# A nanobody against a Polyangiaceae DUF4280 domain-containing protein

The target was a DUF4280 domain-containing protein from Polyangiaceae, possibly one domain of it: MPCLVVHGARLRCSQGTSQATLTVLPSSEARGDEQPAATVMDHKPLLNVATFGMCQTQANPQVASATAAAQGVLTPMPCVPLVTAPWSPGASFVKVGQHAALTADSTCTCQWTGTVEVVDPGSVIEVE

The starting binder was a 112-residue nanobody: EVQLVESGGGLVQAGGSLRLSCVASGITLGNRRMAWYRQPPGNERDWVATIEGDLSYAADSVKGRFTVSRDNAKNTLYLQMNSLEPEDTATYYCWDIKLRIWGQGTLVTVSS

A model of the two together, with the target as the first chain:
């Protein structure tokens, strides 16, 4: 059973140069206690999902252009994690508000086909 | 004590422009990840745009019309709002993502 993902979780992108932090936005969060739980809807670029540093795939047009200008030497360009669809799969039986909870097994994909996955969910709470 | 103070709101006609400011004290903005939100009357707050270092991304509803920027010499975050529509009427807040600190907000009213 995968662990529940919370605010402050660490993420990686298969095409990124560095890990990023997941930010969960509370509408009525209690302060100073447990971290807020994430949902499959927490995928907004730079808001929920921080930059993965540089993008290394030529599926990204900026990388492709820079690489072509460098005569085929792969030239990474800054990552804006353009994730337009929710994380999948969410927890089968656990919701936060109206959305499935995010789990350590959930992934999402950026517009340039990079796979975003959870490296550290930030909790030890197992969910189905 | 860290504080964020928004200003620059007011009444503007549709199609007009405004620039909002968010002055930080007690913290250096630097390359920090910051966001603008807005709360339309009677509704929940909506994300507007985020800046992280030199990177920015705006919500679809304002993309192409609103630009977020910062001036580190003045420790100030800006939201340039162009081509304003009545639907942009809201109280606008800046927000520090890491510290989870809100400003008090500045009201923008866009008339027809």
């Amino acid at each position: 059973m995968p662990c529940l993902v919370v605010h402050g979780a660490r993420l990686r992108c298969s095409q990124g140069t560095s890990q990023a932090t997941l930010t969960v936005l509370p509408s009525s969060e209690a302060r100073g206690d447990e971290q807020p739980a994430a949902t499959v809807m927490d995928h907004k670029p730079l808001l929920n999902v921080a930059t993965f540093g540089m993008c290394q795939t030529q599926a990204n047009p900026q990388v492709a252009s820079a690489t072509a200008a460098a005569q085929g030497v792969l030239t990474p360009m800054p990552c804006v994690p353009l994730v337009t669809a929710p994380w999948s799969p969410g927890a089968s039986f656990v919701k936060v508000g109206q959305h499935a909870a995010l789990t350590a097994d959930s992934t999402c994909t950026c517009q340039w086909t990079g796979t975003v996955e959870v490296v550290d969910p930030g909790s030890v709470i197992e969910v189905e | 004590e860290v504080q964020l103070v928004e200003s620059g709101g007011g009444l503007v006609q549709a199609g007009g422009s405004l620039r909002l400011s968010c002055v930080a004290s007690g913290i250096t903005l630097g390359n920090r990840r910051m966001a603008w939100y807005r709360q339309p009357p009677g509704n929940e707050r909506d994300w507007v745009a985020t800046i992280e270092g030199d990177l920015s991304y705006a919500a679809d509803s304002v993309k192409g019309r609103f630009t977020v920027s910062r001036d580190n010499a003045k420790n100030t975050l800006y939201l340039q709002m162009n081509s304003l529509e009545p639907e942009d009427t809201a109280t606008y807040y800046c927000w520090d993502i890491k510290l989870r600190i809100w400003g008090q907000g500045t009201l923008v009213t866009v008339s027809s």

The site lay in the target's loops. It centred on Lys44, Pro45, Leu46 and Leu47, with Thr23, Leu25 and Pro26 toward the binder's CDR3 and Ala50, Thr51, Pro78, Val80 and Leu82 toward its CDR2. Numbering is sequential along each chain, not an antibody scheme.

All structures and effects on binding here came from computation, not experiment. Each variant was built on and compared with the template, the best design up to that point.

## The CDR2 and CDR3 contacts

E52W + I97F + R100L pushed predicted binding sharply downward. In the starting binder, Glu52 had hydrogen-bonded to the backbone of target Thr51, Ile97 had rested on Thr23, and Arg100 had bonded to His7 and the Val24 backbone. The variant could not be placed reliably. Trading polar partners for hydrophobic bulk may have been responsible.

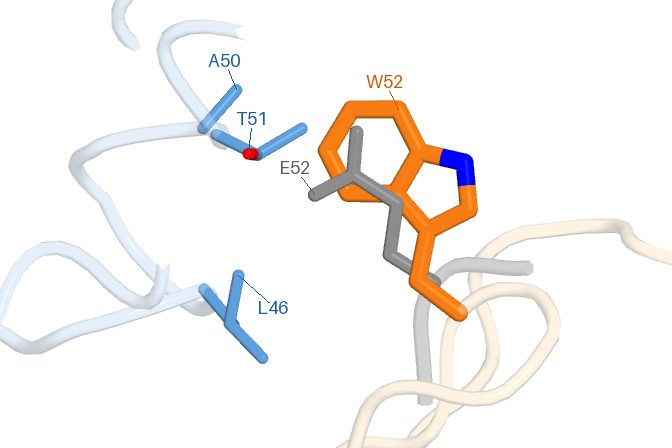
E52W beside target Leu46, Ala50 and Thr51, with the old side chain gray, the new one orange and target residues blue. Only one of the repeated predictions is pictured each time, with dashes for its possible hydrogen bonds; the description keeps to bonds found in a majority of the models.

For Y57A + R100D, predicted affinity went up, and this variant became the template. Binder Tyr57 had covered target Pro45, Leu46 and Leu82, whereas alanine kept only Pro45. Asp100 gave up the arginine's hydrogen bonds and just grazed Pro26. Binder Glu52 lost its bond to Thr51, but Trp47 gained target Pro45 and Ile97 gained Leu47. The smaller side chains may have let the binder settle against the central loop, though neither edit was tested alone.

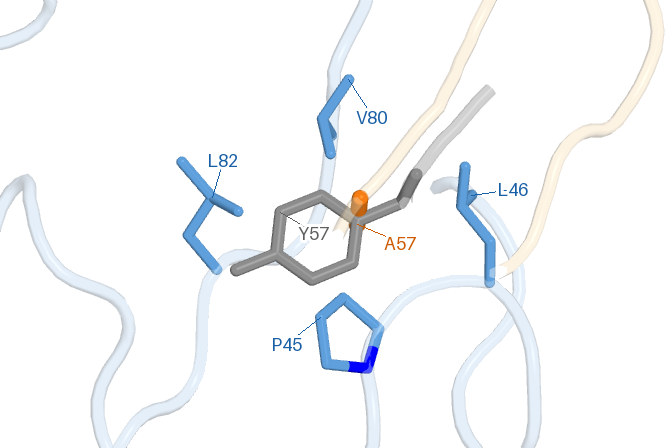
Y57A beside target Pro45, Leu46, Val80 and Leu82.

With T50I + A57M + I97L, modelled binding suffered badly. Binder Thr50, Ala57 and Ile97 had lain against target Leu46, Pro45 and Leu47 respectively, and no dependable pose remained. Hydrophobic replacements suit such neighbours chemically, so size or shape seemed the likelier problem.

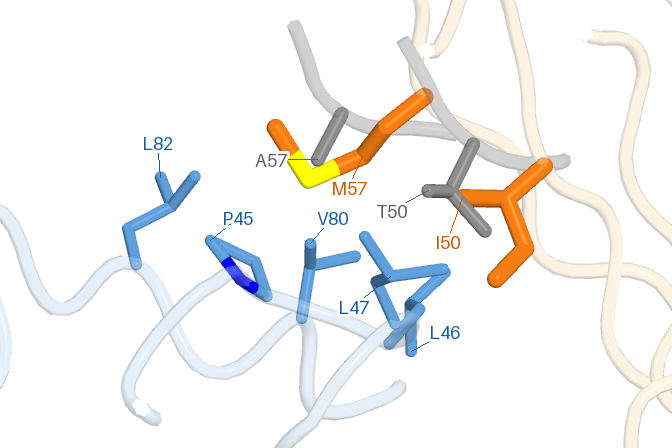
A57M and T50I beside target Pro45, Leu46, Leu47, Val80 and Leu82.

T50N + S56I was predicted to be strongly affinity-lowering. Binder Thr50 had leaned on target Leu46, while Ser56 had only brushed Leu46 and Val80. The complex was too uncertain to read new contacts. Asparagine may have been a poor neighbour for leucine, or isoleucine too bulky for the CDR2 loop.

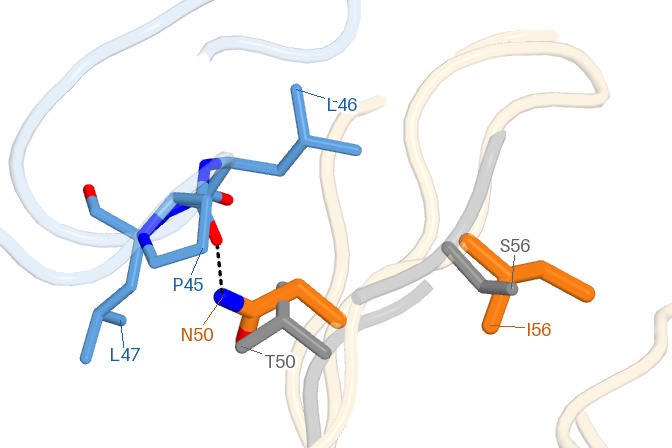
T50N and S56I near target Pro45, Leu46 and Leu47.

G30K + E52D + I97V moved predicted binding upward, and all three edits were carried into the new template. Binder position 30 had no lasting target contact before or after, and Asp52 skimmed target Leu46 as glutamate had. Val97 touched Thr23 and Leu47 lightly, where isoleucine had pressed on Leu47. The gains appeared elsewhere: binder Arg33 added a hydrogen bond to the Leu47 backbone, and Leu55 reached Leu46. Shortening two side chains may have allowed that fit, but no single edit could be credited.

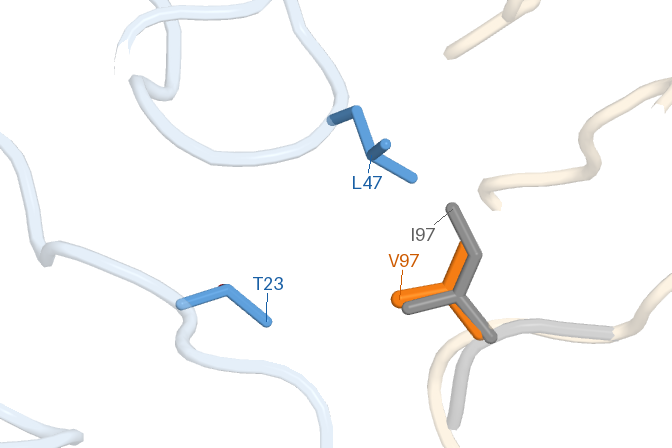
I97V beside target Thr23 and Leu47.

## The face over Leu46 and Leu47

Predicted affinity for R33F + T50I + D100W fell steeply. Binder Arg33 had hydrogen-bonded to target Thr23 and the backbones of Leu46 and Leu47, Thr50 had met both leucines, and Asp100 had sat on Pro26. No trustworthy pose emerged. A phenylalanine side chain cannot make those bonds, a plausible cost alongside the added bulk at 50 and 100.

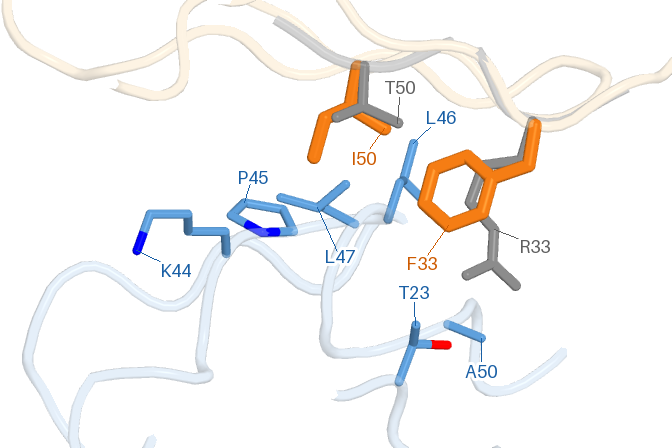
R33F and T50I, laid onto the earlier design's pose, near target Thr23, Leu46, Leu47 and Ala50.

With T50W + L55F + V97Y, computed binding was much poorer. Binder Thr50, Leu55 and Val97 had bordered the two target leucines, with Leu55 also reaching Thr51 and Val80. The variant had no convincing placement, perhaps because three aromatic rings could not fit where smaller side chains had sufficed.

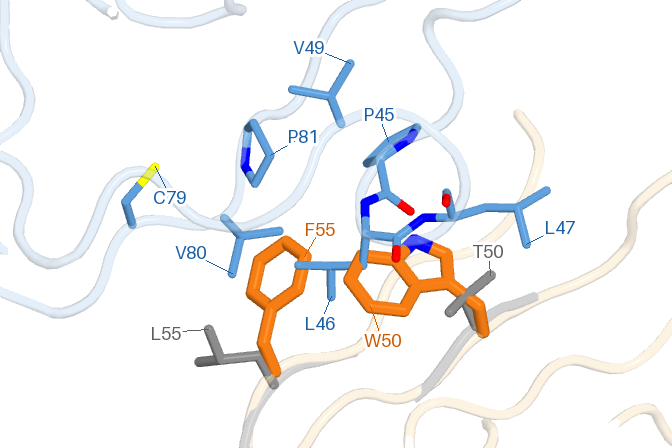
L55F and T50W, laid onto the earlier design's pose, near target Pro45, Leu46, Leu47 and Val80.

S56G + D100E was classed as lowering predicted affinity. Binder Gly56 kept the serine's faint contact with target Leu46 and Val80, and Glu100 stayed on Pro26. Binder Tyr37, however, lost Leu47. The edited residues' own contacts did not explain the decline.

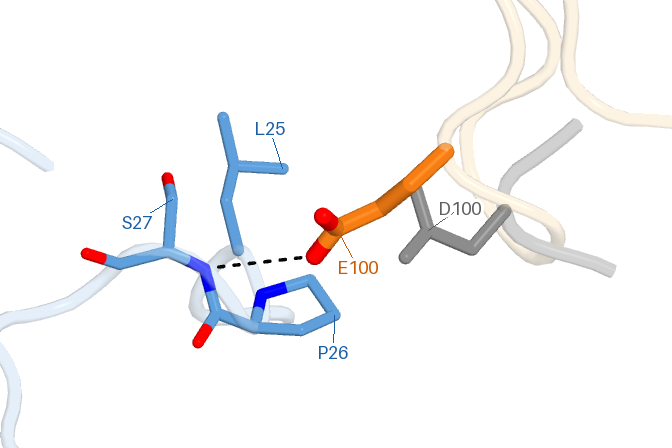
D100E beside target Leu25, Pro26 and Ser27.

T50S + L55F + S56D drove predicted binding far down. Binder Ser50, lacking threonine's methyl group, kept target Leu46 but lost Leu47. Phe55 retained Val80 and exchanged Leu46 and Thr51 for Pro78, while Asp56 remained peripheral. Binder Arg33 now lay against both leucines but lost its bond to the Leu46 backbone. A new hydrogen bond from binder Lys63 to target Gln111 apparently could not make up for these central changes.

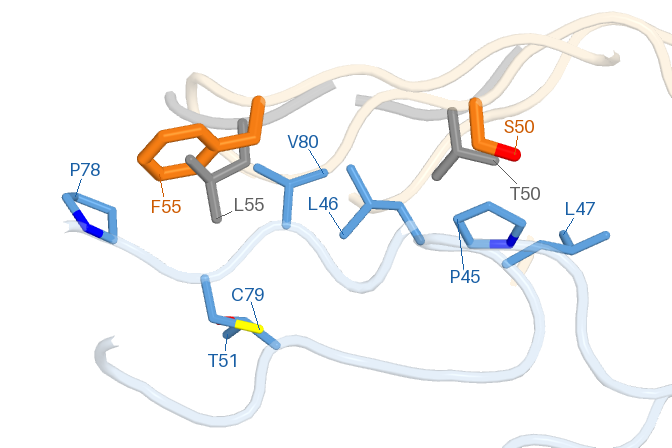
L55F and T50S near target Leu46, Leu47, Thr51, Pro78 and Val80.

## The Pro26 edge and the CDR1 hydrogen bonds

For A35V + D52E + D100Y, predicted affinity dropped heavily. Each new side chain gained something. Binder Val35 met target Leu47 more firmly, and Glu52 bonded to the Thr51 backbone. Tyr100 spread from Pro26 to His7, Gly32 and Pro36 and bonded to the Val24 backbone. But the pose shifted: binder Arg45 moved onto Pro26, while Tyr37 and Thr50 left Leu47 and Arg33 lost its bond there. Contacts at the edge seemed a poor exchange for the hold on the centre.

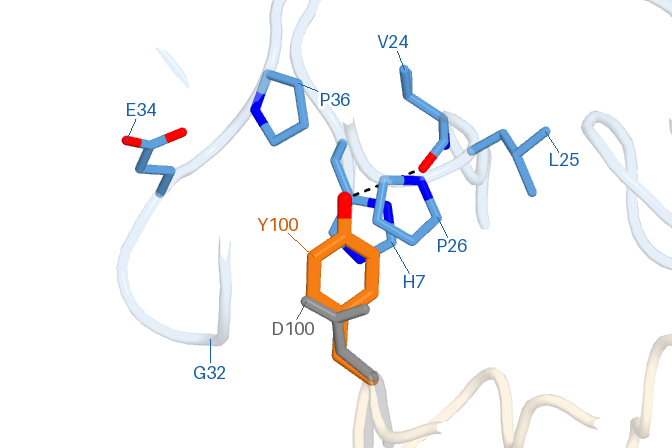
D100Y, with the old binder laid onto the new pose, near target His7, Val24, Pro26, Gly32 and Pro36.

With R33L + T50V + D100N, modelled binding suffered. Binder Leu33 made none of the arginine's hydrogen bonds and hardly reached target Leu46. Val50, similar in shape to threonine, kept both leucines, and Asn100 kept Pro26. Binder Val97 closed on Leu47, but Tyr37 and Trp95 withdrew from it. The missing bonds were a likely cause, though not an isolated one.

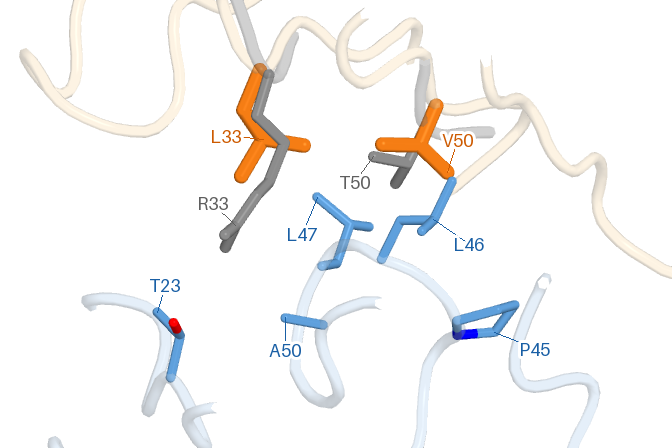
T50V and R33L near target Thr23, Leu46, Leu47 and Ala50.

## CDR2 along Pro45 and Val80

R33L + A57I was computed to be severely affinity-lowering. It removed binder Arg33's hydrogen bonds and put a branched side chain where Ala57 had met target Pro45, and no reliable complex resulted. The preceding variant had kept a pose with Leu33, which cast suspicion on Ile57, although its other edits also differed.

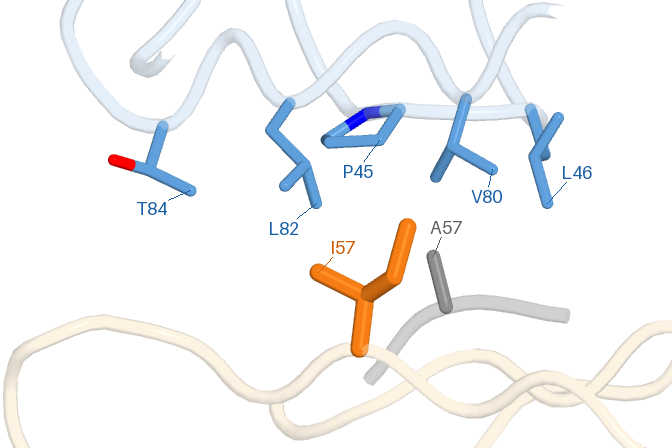
A57I near target Pro45, Leu46, Val80, Leu82 and Thr84.

A57M + D100V sent predicted binding a long way down. Binder Met57 added target Leu82 to Pro45, Val100 added Leu25 to Pro26, and Val97 sat more firmly on Thr23 and Leu47. Yet binder Arg33 lost its bond to the Leu47 backbone, and Trp95 lost that leucine too. Extra hydrophobic contact on the flanks may again have disturbed the centre.

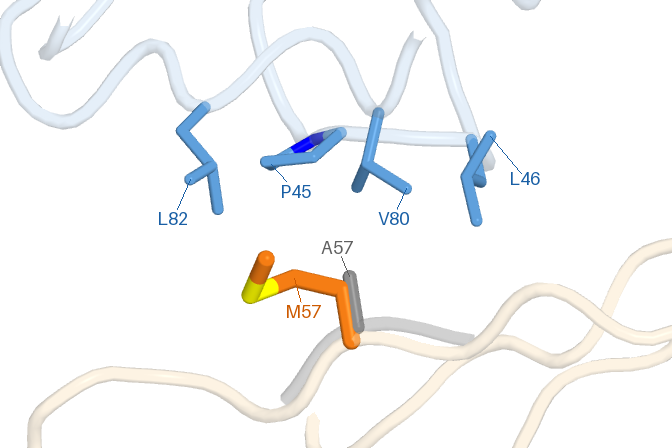
A57M beside target Pro45, Leu46, Val80 and Leu82.

Predicted affinity for S56T + A57Y was far lower. Binder Thr56 was as marginal as serine had been. The restored Tyr57 covered target Pro45, Leu46, Val80 and Leu82, while Thr50 lost Leu47. Together with the methionine and isoleucine variants, this suggested that a large residue at 57 hindered seating on the central loop, however many neighbours it touched.

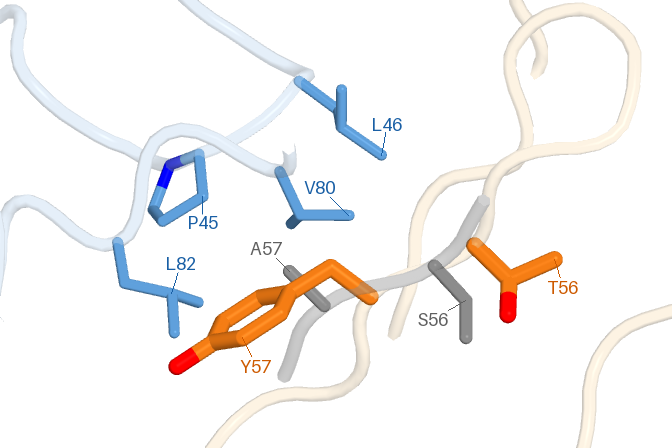
A57Y and S56T near target Pro45, Leu46, Val80 and Leu82.

With T50P + L55M, computed binding declined. Binder Pro50 retained both target leucines. Met55 kept Thr51 and Val80 but traded Leu46 for Cys79, and Trp95 lost Leu47. Like phenylalanine earlier, methionine at 55 left Leu46, suggesting that leucine's shape fitted this spot better.

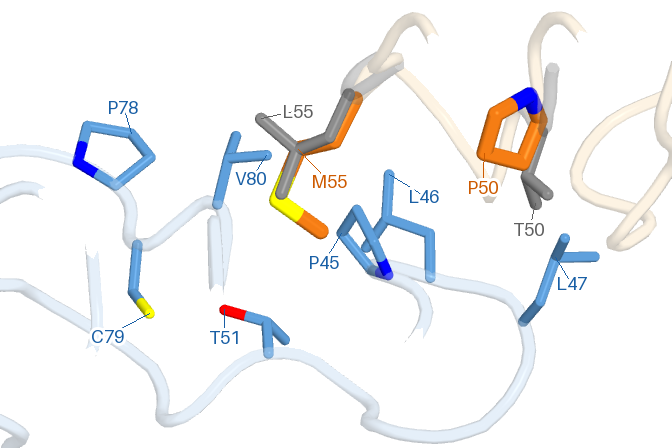
L55M and T50P near target Leu46, Leu47, Thr51, Cys79 and Val80.

## The CDR3 rim

K98D + D100N was predicted to lower affinity greatly. Binder Lys98 had made no persistent contact, and aspartate there only grazed target Thr21. Asn100 left Pro26 for a slight touch on His7. Further away, binder Arg33 lost its bond to Leu47, Thr50 lost the same leucine, and Leu55 lost Leu46. The local contacts did not show why the centre loosened.

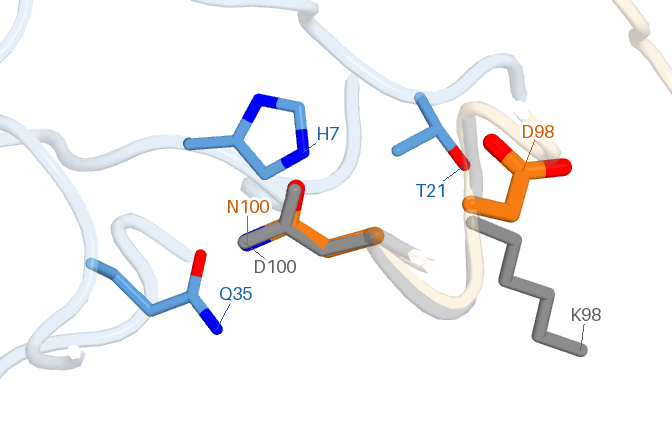
D100N and K98D, with the old binder laid onto the new pose, near target His7, Thr21 and Gln35.

## What the target wants from a binder

The best design overall was the template carrying G30K + E52D + Y57A + I97V + R100D. Its predicted binding was far better than the start's, and its interface was modelled with confidence.

Its sequence was: EVQLVESGGGLVQAGGSLRLSCVASGITLKNRRMAWYRQPPGNERDWVATIDGDLSAAADSVKGRFTVSRDNAKNTLYLQMNSLEPEDTATYYCWDVKLDIWGQGTLVTVSS

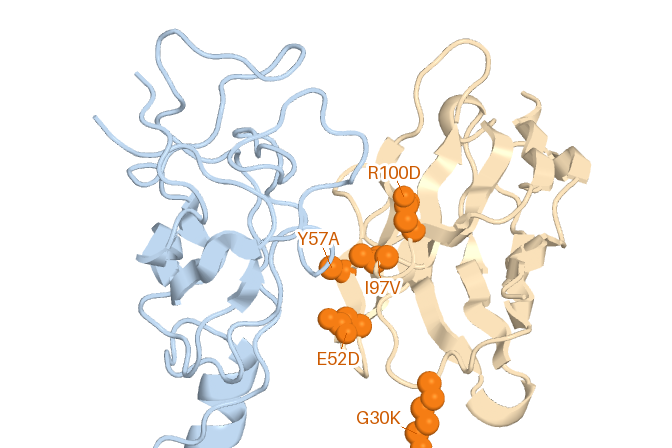
The whole final complex, with the target pale blue, the binder pale orange and side chains that differ from the start as orange spheres.

The predictions favored a close fit around target Leu46 and Leu47. Binder Arg33 supplied hydrogen bonds to their backbones and to Thr23. The aromatic Tyr37, Trp47 and Trp95, which were never edited, surrounded Leu47, with Trp47 also covering Lys44 and Pro45, and Trp95 covering Leu25. Compact Thr50 met both leucines, and the variants with valine or proline there, which kept those contacts, lost less than those with other replacements. Leu55 bridged Leu46, Thr51 and Val80.

Around that core, the predictions favored short side chains on the binder: alanine at 57 against Pro45, aspartate at 100 beside Pro26, aspartate at 52 and valine at 97. Lys30 came along without a steady contact. Because edits always came in groups, these preferences remained inferences.

The predictions disfavored replacing Arg33 with a hydrophobic residue, adding bulk at 50, 55 or 57, and gaining contacts on the flanks at the centre's expense. Every losing variant with a readable pose had given up some interaction with Leu46 or Leu47.